Redesigning a minibinder against an Actinomycetes carrier domain-containing protein

Target, the carrier domain-containing protein or possibly one domain of it: MTTTAKDTAHEDRAQVAPSTGTEALVASVWCELLGVEVGMTDNFFELGGHSLMATQAVFQLADRTGTFLELEAFFDLGTVAGIAAEIDRLREARPTAAASTASGVYEEEL

Starting binder: SNEERERIRRRIRILKSNIRQFIPIVRDLKALVRRIEAAIEGPGDVRKIRRVFRLKRVIRSFQQDIYDHYEEIEYLKRLLAQ

The predicted pose of the binder on its target:
């Protein structure tokens, strides 16, 4: 019987807290778009997101991280943790190039 | 109730606004698919072929959302007509 109001509130939300700065950022963007609190294993579409909101999320994440995540990757990864990890991998691969590019909807692979 | 009817009208406006934004995004995604398809160098270009497949799934998701939005609008209009 050591449960506190803090513990009870945490259990009511059933959420996983962010473990990285990028996870916190993704959760913040999603919370802003979806109007609900977001945990690290929550899936964007299961939280009520639709395709337009996913596009908006990709643009906002690009603005804040300097890293453009392809829309199809966003759909495939689905969760805060998955998307945050991919953003981190992309930042480590090309940090200077991402910072110098104007934000666009899609980058060419051709 | 007047307040409930106004909430329904507001919901319809939001759904219509979303549809107006979906349409150019679908157009741009389809254009991207066409560009990638034109750049495929043969059946062994698995990276481009895989990307086209994944993008087509994204396009289908947008099209489903558009359809769902139109269906909800029609349902809400019927509620207002009662």
């Amino acid at each position: 019987m050591t449960t506190t109001a803090k513990d009870t509130a945490h259990e009511d939300r059933a959420q996983v807290a962010p473990s990285t700065g990028t996870e916190a950022l993704v959760a913040s963007v999603w919370c802003e778009l979806l109007g609900v609190e977001v945990g690290m294993t929550d899936n964007f579409f299961e939280l009520g997101g639709h395709s337009l909101m996913a596009t908006q999320a990709v643009f906002q994440l690009a603005d804040r991280t300097g890293t453009f995540l392809e829309l199809e990757a966003f759909f495939d990864l689905g969760t805060v943790a998955g998307i945050a990890a991919e953003i981190d991998r992309l930042r480590e691969a090309r940090p200077t190039a991402a910072a110098s590019t104007a934000s666009g909807v899609y980058e060419e692979e051709l | 109730s007047n307040e409930e009817r106004e909430r329904i009208r507001r919901r319809i406006r939001i759904l219509k606004s979303n549809i107006r934004q979906f349409i150019p995004i679908v157009r741009d995604l389809k254009a991207l698919v066409r560009r990638i398809e034109a750049a495929i160098e043969g059946p062994g270009d698995v990276r481009k072929i895989r990307r086209v497949f994944r993008l087509k799934r994204v396009i289908r998701s947008f099209q489903q959302d558009i359809y769902d939005h139109y269906e909800e609008i029609e349902y809400l209009k019927r509620l207002l007509a009662q």

All structures and binding effects described here were predicted by computation, and none was measured.

Round 1. The binder mutation I25M gave a predicted loss relative to the starting design. I25, in the binder's first helix, had only grazed target L52, T55 and Y106, and the methionine variant could not be placed reliably on the target. A long, flexible side chain may suit this spot less well than compact, branched isoleucine. The starting sequence remained the working design.

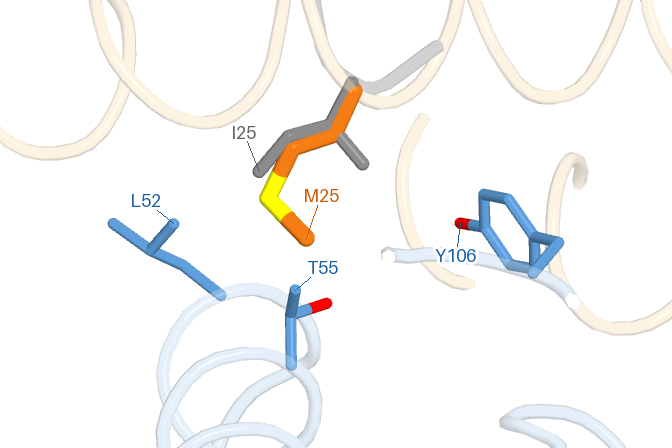
I25M is overlaid on the earlier pose, with the old side chain in gray, the new one in orange and target L52, T55 and Y106 in blue. Here and below, any dashes link polar atoms that lie close in one sampled model; the text counts only contacts that most of the models share.

Round 2. F22L+R47M underperformed in silico and was set aside. F22, in the first helix, had rested against target L52, while R47, in the second, had no lasting partner on the target. The variant's binding pose was uncertain, so the loss could not be traced to either the smaller hydrophobic side chain at 22 or the missing charge at 47.

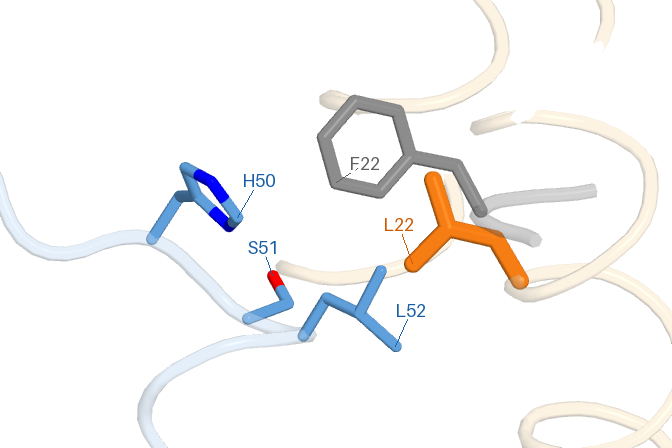
F22L is shown with target H50, S51 and L52.

Round 3. R54H was predicted to impair binding and was not kept. From the second helix, R54 had lain against target E72 and D76 and formed a salt bridge with D76. No dependable pose emerged with histidine. Being shorter and mostly uncharged at neutral pH, it was probably a poor substitute for arginine beside these acidic residues.

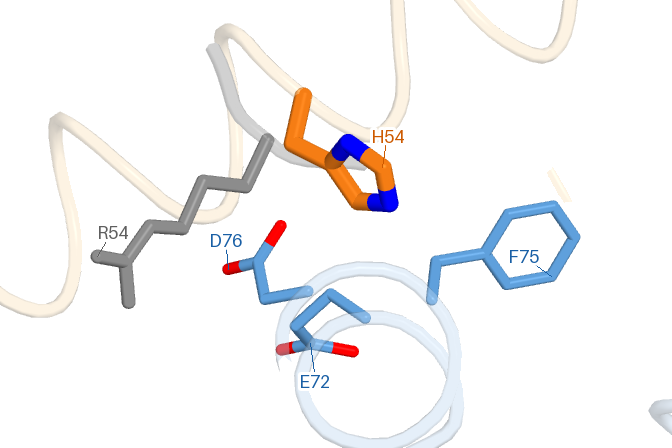
R54H is placed on the earlier pose near target E72, F75 and D76.

Round 4. For R54L+F62N, the predicted effect was negative, and the pair was dropped. Leucine could not reproduce the salt bridge from R54 to target D76, and asparagine replaced a second-helix aromatic ring that had packed against target S51. The model did not settle on a binding arrangement. The loss agreed with round 3 in suggesting a need for positive charge at 54, although either mutation could have caused it.

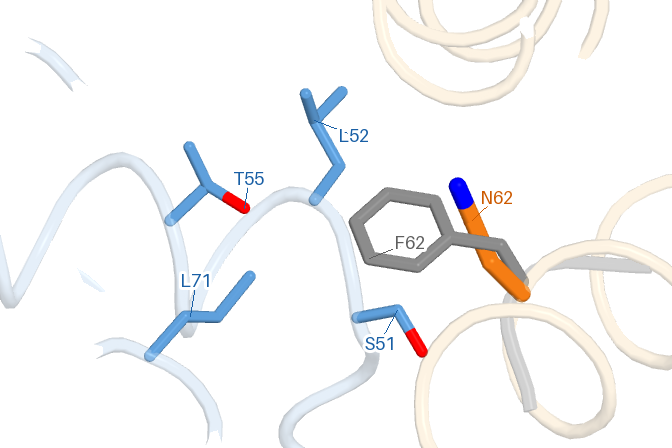
F62N is superimposed on the earlier pose with target S51, L52, T55 and L71.

Round 5. L55D brought a predicted loss, leaving the working design unchanged. Binder L55, in the second helix, had leaned on target E72, and the aspartate variant had no trustworthy pose. The mutation likely both removed useful nonpolar packing and set one negative charge against another.

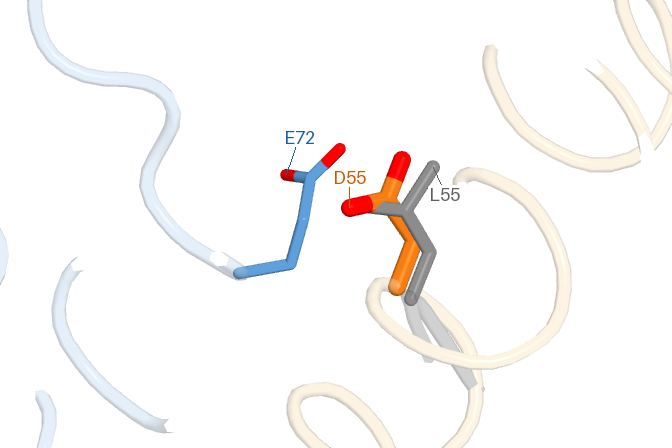
L55D is laid over the earlier pose beside target E72.

Round 6. S61L+D65H underperformed the working design in silico and was discarded. One turn apart on the second helix, S61 and D65 had both hydrogen-bonded to target S51, with D65 also reaching its backbone and S61 also touching target F75. The variant's position was unresolved. Leucine has no hydroxyl and histidine differs from aspartate in shape and charge, so either could have upset this polar network.

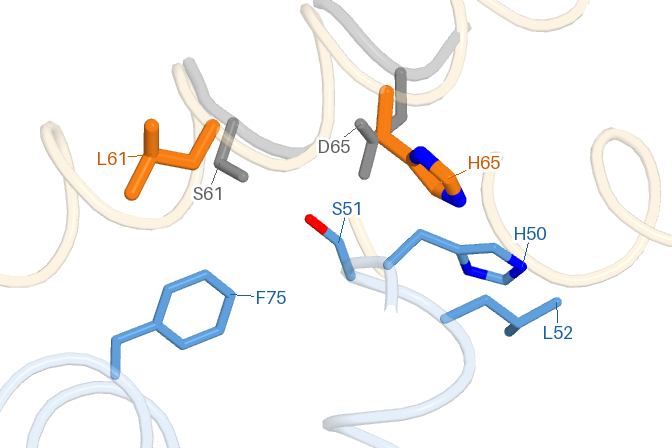
S61L and D65H are overlaid on the earlier pose with target H50, S51, L52 and F75.

Round 7. The predicted effect of Q21I was negative, so glutamine stayed. Q21, in the first helix, had packed against target L52, but the isoleucine variant yielded no reliable complex. The old contact did not explain this result, which showed that making a side chain more hydrophobic next to a leucine need not help.

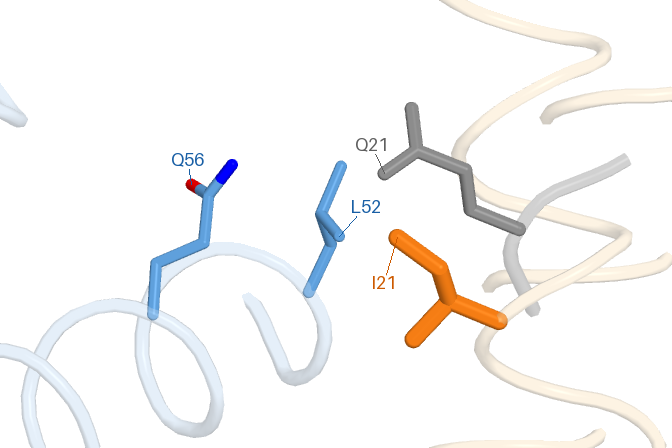
Q21I is shown alongside target L52 and Q56.

Round 8. N18F+L32K was predicted to impair binding and was not carried forward. Both sites lay in the first helix, where N18 had sat against target L52 and L32 had brushed target Y106. How the variant would dock remained unclear. A bulky ring at 18 might have crowded the interface, or a charge at 32 might have been unwelcome, but the two were not tested separately.

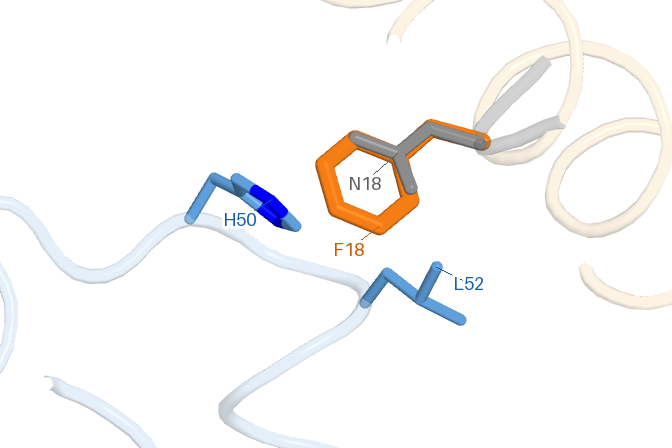
N18F is set on the earlier pose near target H50 and L52.

Round 9. F22S+F53R produced a large predicted gain and became the working design. Where F22 had packed against target L52, the small serine only skimmed it. Position 53, in the second helix, made no persistent target contact as either phenylalanine or arginine. These contacts did not account for the gain. Less bulk at 22 may have let the helices seat better, or the added positive charge may have suited the acidic target, but neither mutation could be credited alone.

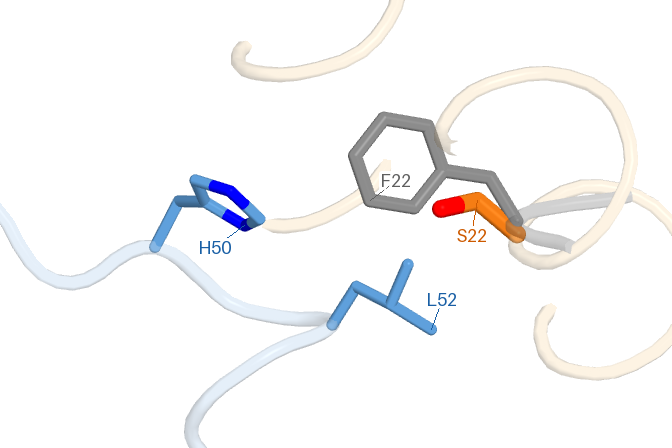
F22S is shown with target H50 and L52.

Round 10. K48V+R51N gave a large predicted loss and was rejected. In the working design's second helix, K48 had packed against the target's last residue, L110, and hydrogen-bonded to its backbone, while binder R51 had formed a salt bridge with target E72. The variant lacked a credible pose. Replacing two long, positive side chains with short, neutral ones plausibly weakened the attraction to this acidic region, though their separate shares were unknown.

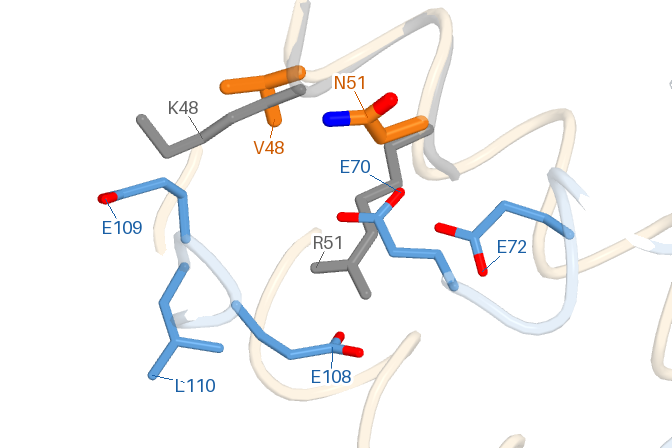
K48V and R51N are superimposed on the earlier pose with target E70, E72, E108, E109 and L110.

Round 11. S22I+F62T underperformed in silico by a wide margin, and the working design stood. Binder S22 had made only glancing contact with target L52, whereas F62 had packed against target S51 and L52 and shared a backbone hydrogen bond with S51. No reliable placement was found for the variant. Threonine offers much less surface than phenylalanine and is less suited to helices, but renewed bulk at 22 could also have contributed.

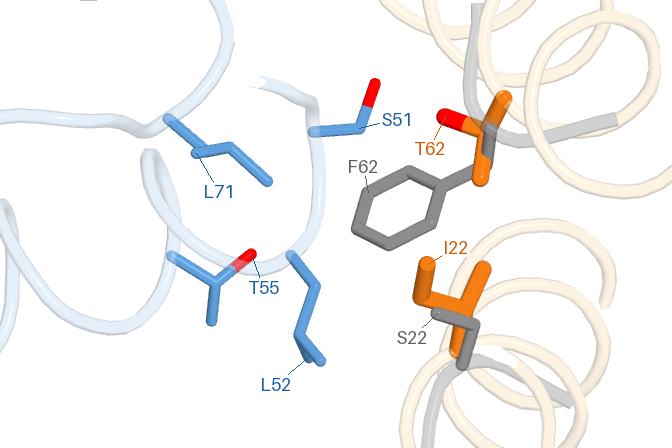
F62T and S22I are overlaid on the earlier pose near target S51, L52, T55 and L71.

Round 12. D28F+I36V was predicted to improve binding, and both first-helix mutations entered the working design. D28 had lacked a regular partner, but the new phenylalanine packed against target Y106. Meanwhile, shortening I36 to valine gave up its contact with target L110. The new aromatic packing, perhaps helped by removing a negative charge near the target's acidic end, may have outweighed that sacrifice, although neither mutation was tested alone.

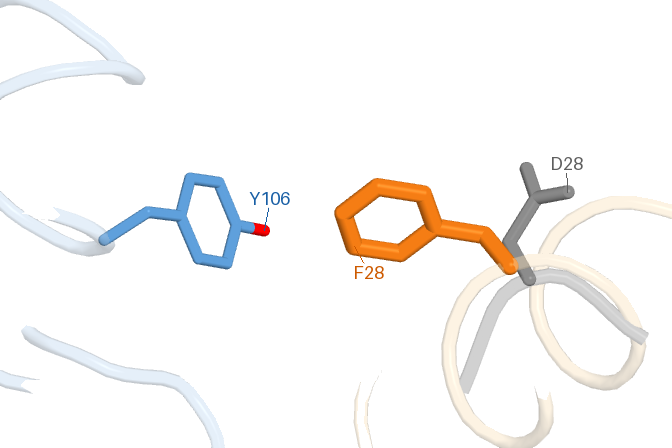
D28F is shown beside target Y106.

Round 13. For L32I+F62L, the predicted effect was strongly negative, and neither mutation was retained. Binder L32 had by now been resting on target Y106, and F62 had kept its packing on target S51 and L52 and its backbone hydrogen bond to S51. The variant could not be docked with confidence. Both replacements were still hydrophobic, which suggested that shape mattered at one or both sites, whether the flat ring at 62 or the branching at 32.

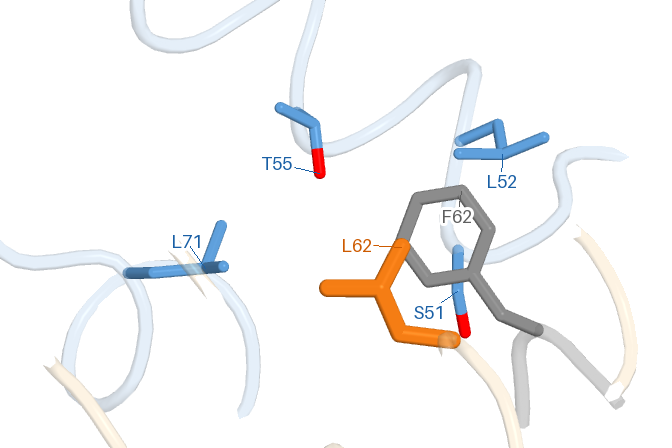
F62L is shown among target S51, L52, T55 and L71.

Round 14. D65A caused a large predicted loss, so aspartate was kept. D65 had hydrogen-bonded to both the side chain and the backbone of target S51, which alanine's methyl group cannot do, and the variant had no well-defined pose. As a single mutation, it pointed directly to position 65. Together with round 6, it suggested that the carboxylate anchored the binder at this serine.

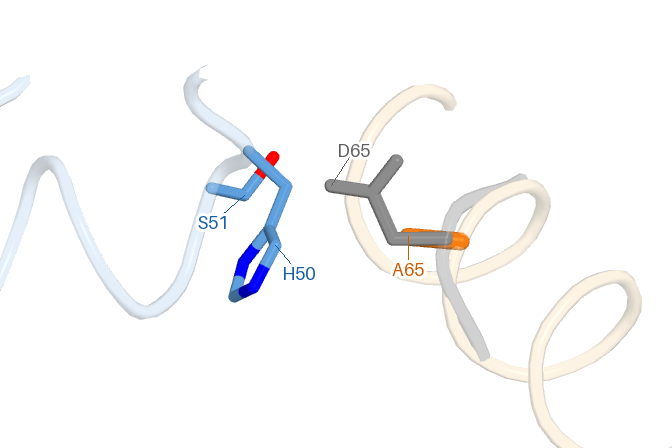
D65A is placed on the earlier pose with target H50 and S51.

Round 15. H69F outperformed the working design in silico and was adopted. H69, a turn beyond D65 on the second helix, had not consistently reached the target, whereas phenylalanine packed against H50 in a target loop. Elsewhere, binder L32 lost its packing on target Y106. The larger, less polar ring probably more than compensated by extending the interface next to the hydrogen bonds at target S51.

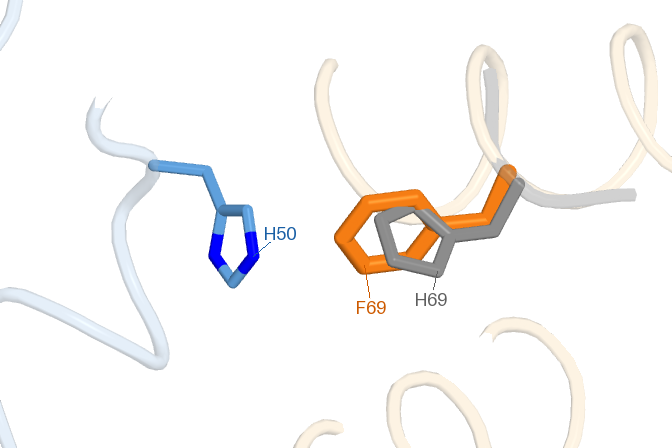
H69F is shown next to target H50.

Round 16. R51L+F62I was predicted to impair binding severely and was not taken up. Binder R51 had been forming salt bridges with target E70, E72 and E108 and also lay against E72, while F62 still held its contacts with target S51 and L52. The variant's docking was indeterminate. Leucine could not pair with the glutamates and isoleucine lacked the broad ring, so either or both could explain the loss.

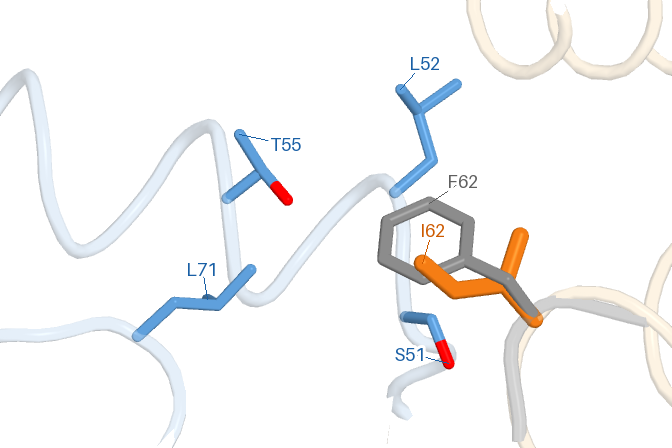
F62I is laid over the earlier pose near target S51, L52, T55 and L71.

Round 17. F28L+R35H left predicted binding essentially unchanged, and the working design was retained. In the first helix, F28 had by this stage been packing against target E109 rather than Y106, and R35 had lightly touched target E107 and L110. Neither replacement kept a stable contact. This suggested that these shifting contacts with the target's C-terminal end contributed little at this point.

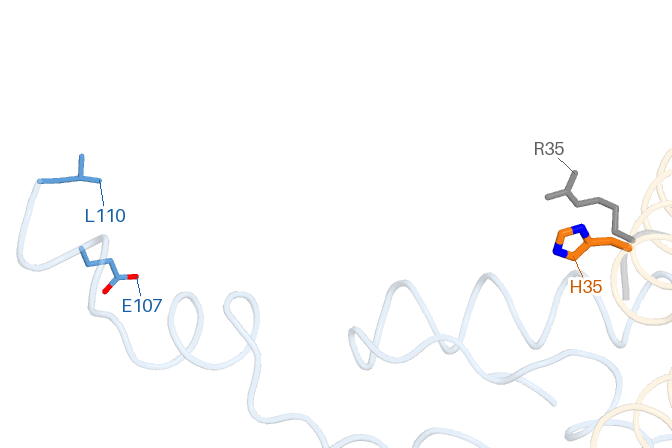
R35H is shown with target E107 and L110.

The best design overall came from round 15 and carried F22S+D28F+I36V+F53R+H69F. It showed a large predicted gain over the starting binder, and its interface was modelled with confidence.

Final binder: SNEERERIRRRIRILKSNIRQSIPIVRFLKALVRRVEAAIEGPGDVRKIRRVRRLKRVIRSFQQDIYDFYEEIEYLKRLLAQ

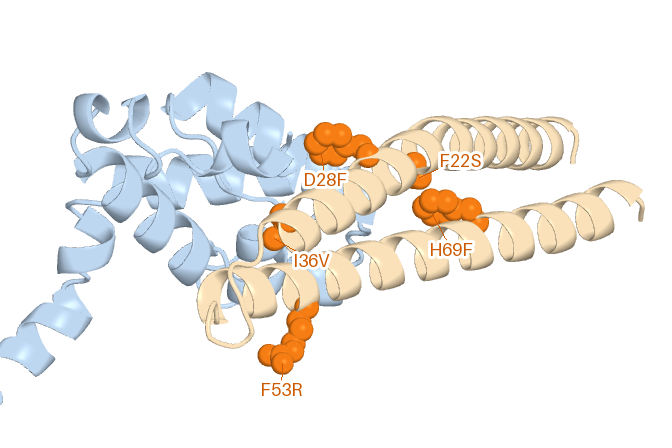
The whole final complex is shown with the target in pale blue, the binder in pale orange and the side chains that differ from the start as orange spheres.

The predictions favored a binder whose second helix carried most of the interface. Facing the acidic patch, they favored long, positive side chains: binder R51 paired with target E70, E72 and E108, and binder R54 and R57 with target D76. Nonpolar residues sat alongside, with binder L55 on target E72 and binder V58 on target L71, E72 and F75. Around target S51, the preferred arrangement was a serine at binder position 61 and an aspartate at 65 for hydrogen bonding, with phenylalanine at 62 against target S51 and L52 and another at 69 against target H50. Single mutations supported R54, L55, D65 and F69. Every variant that replaced R51, S61 or F62 fared worse, but each included a second mutation, and R57 and V58 were never varied.

On the first helix, the predictions favored keeping I25 and Q21, the latter joining N18 against target L52, while binder L29 packed on target L71. A small serine at 22 was favored in combination with arginine at 53. Contacts from binder positions 28, 32, 35 and 36 to the target's C-terminal end shifted or disappeared between designs and looked less dependable. The changes to avoid, by these predictions, were removing positive charge opposite the acidic patch, placing an acid against target E72, giving up the hydrogen bonds to target S51 and, less certainly, trading the ring at binder position 62 for a smaller side chain.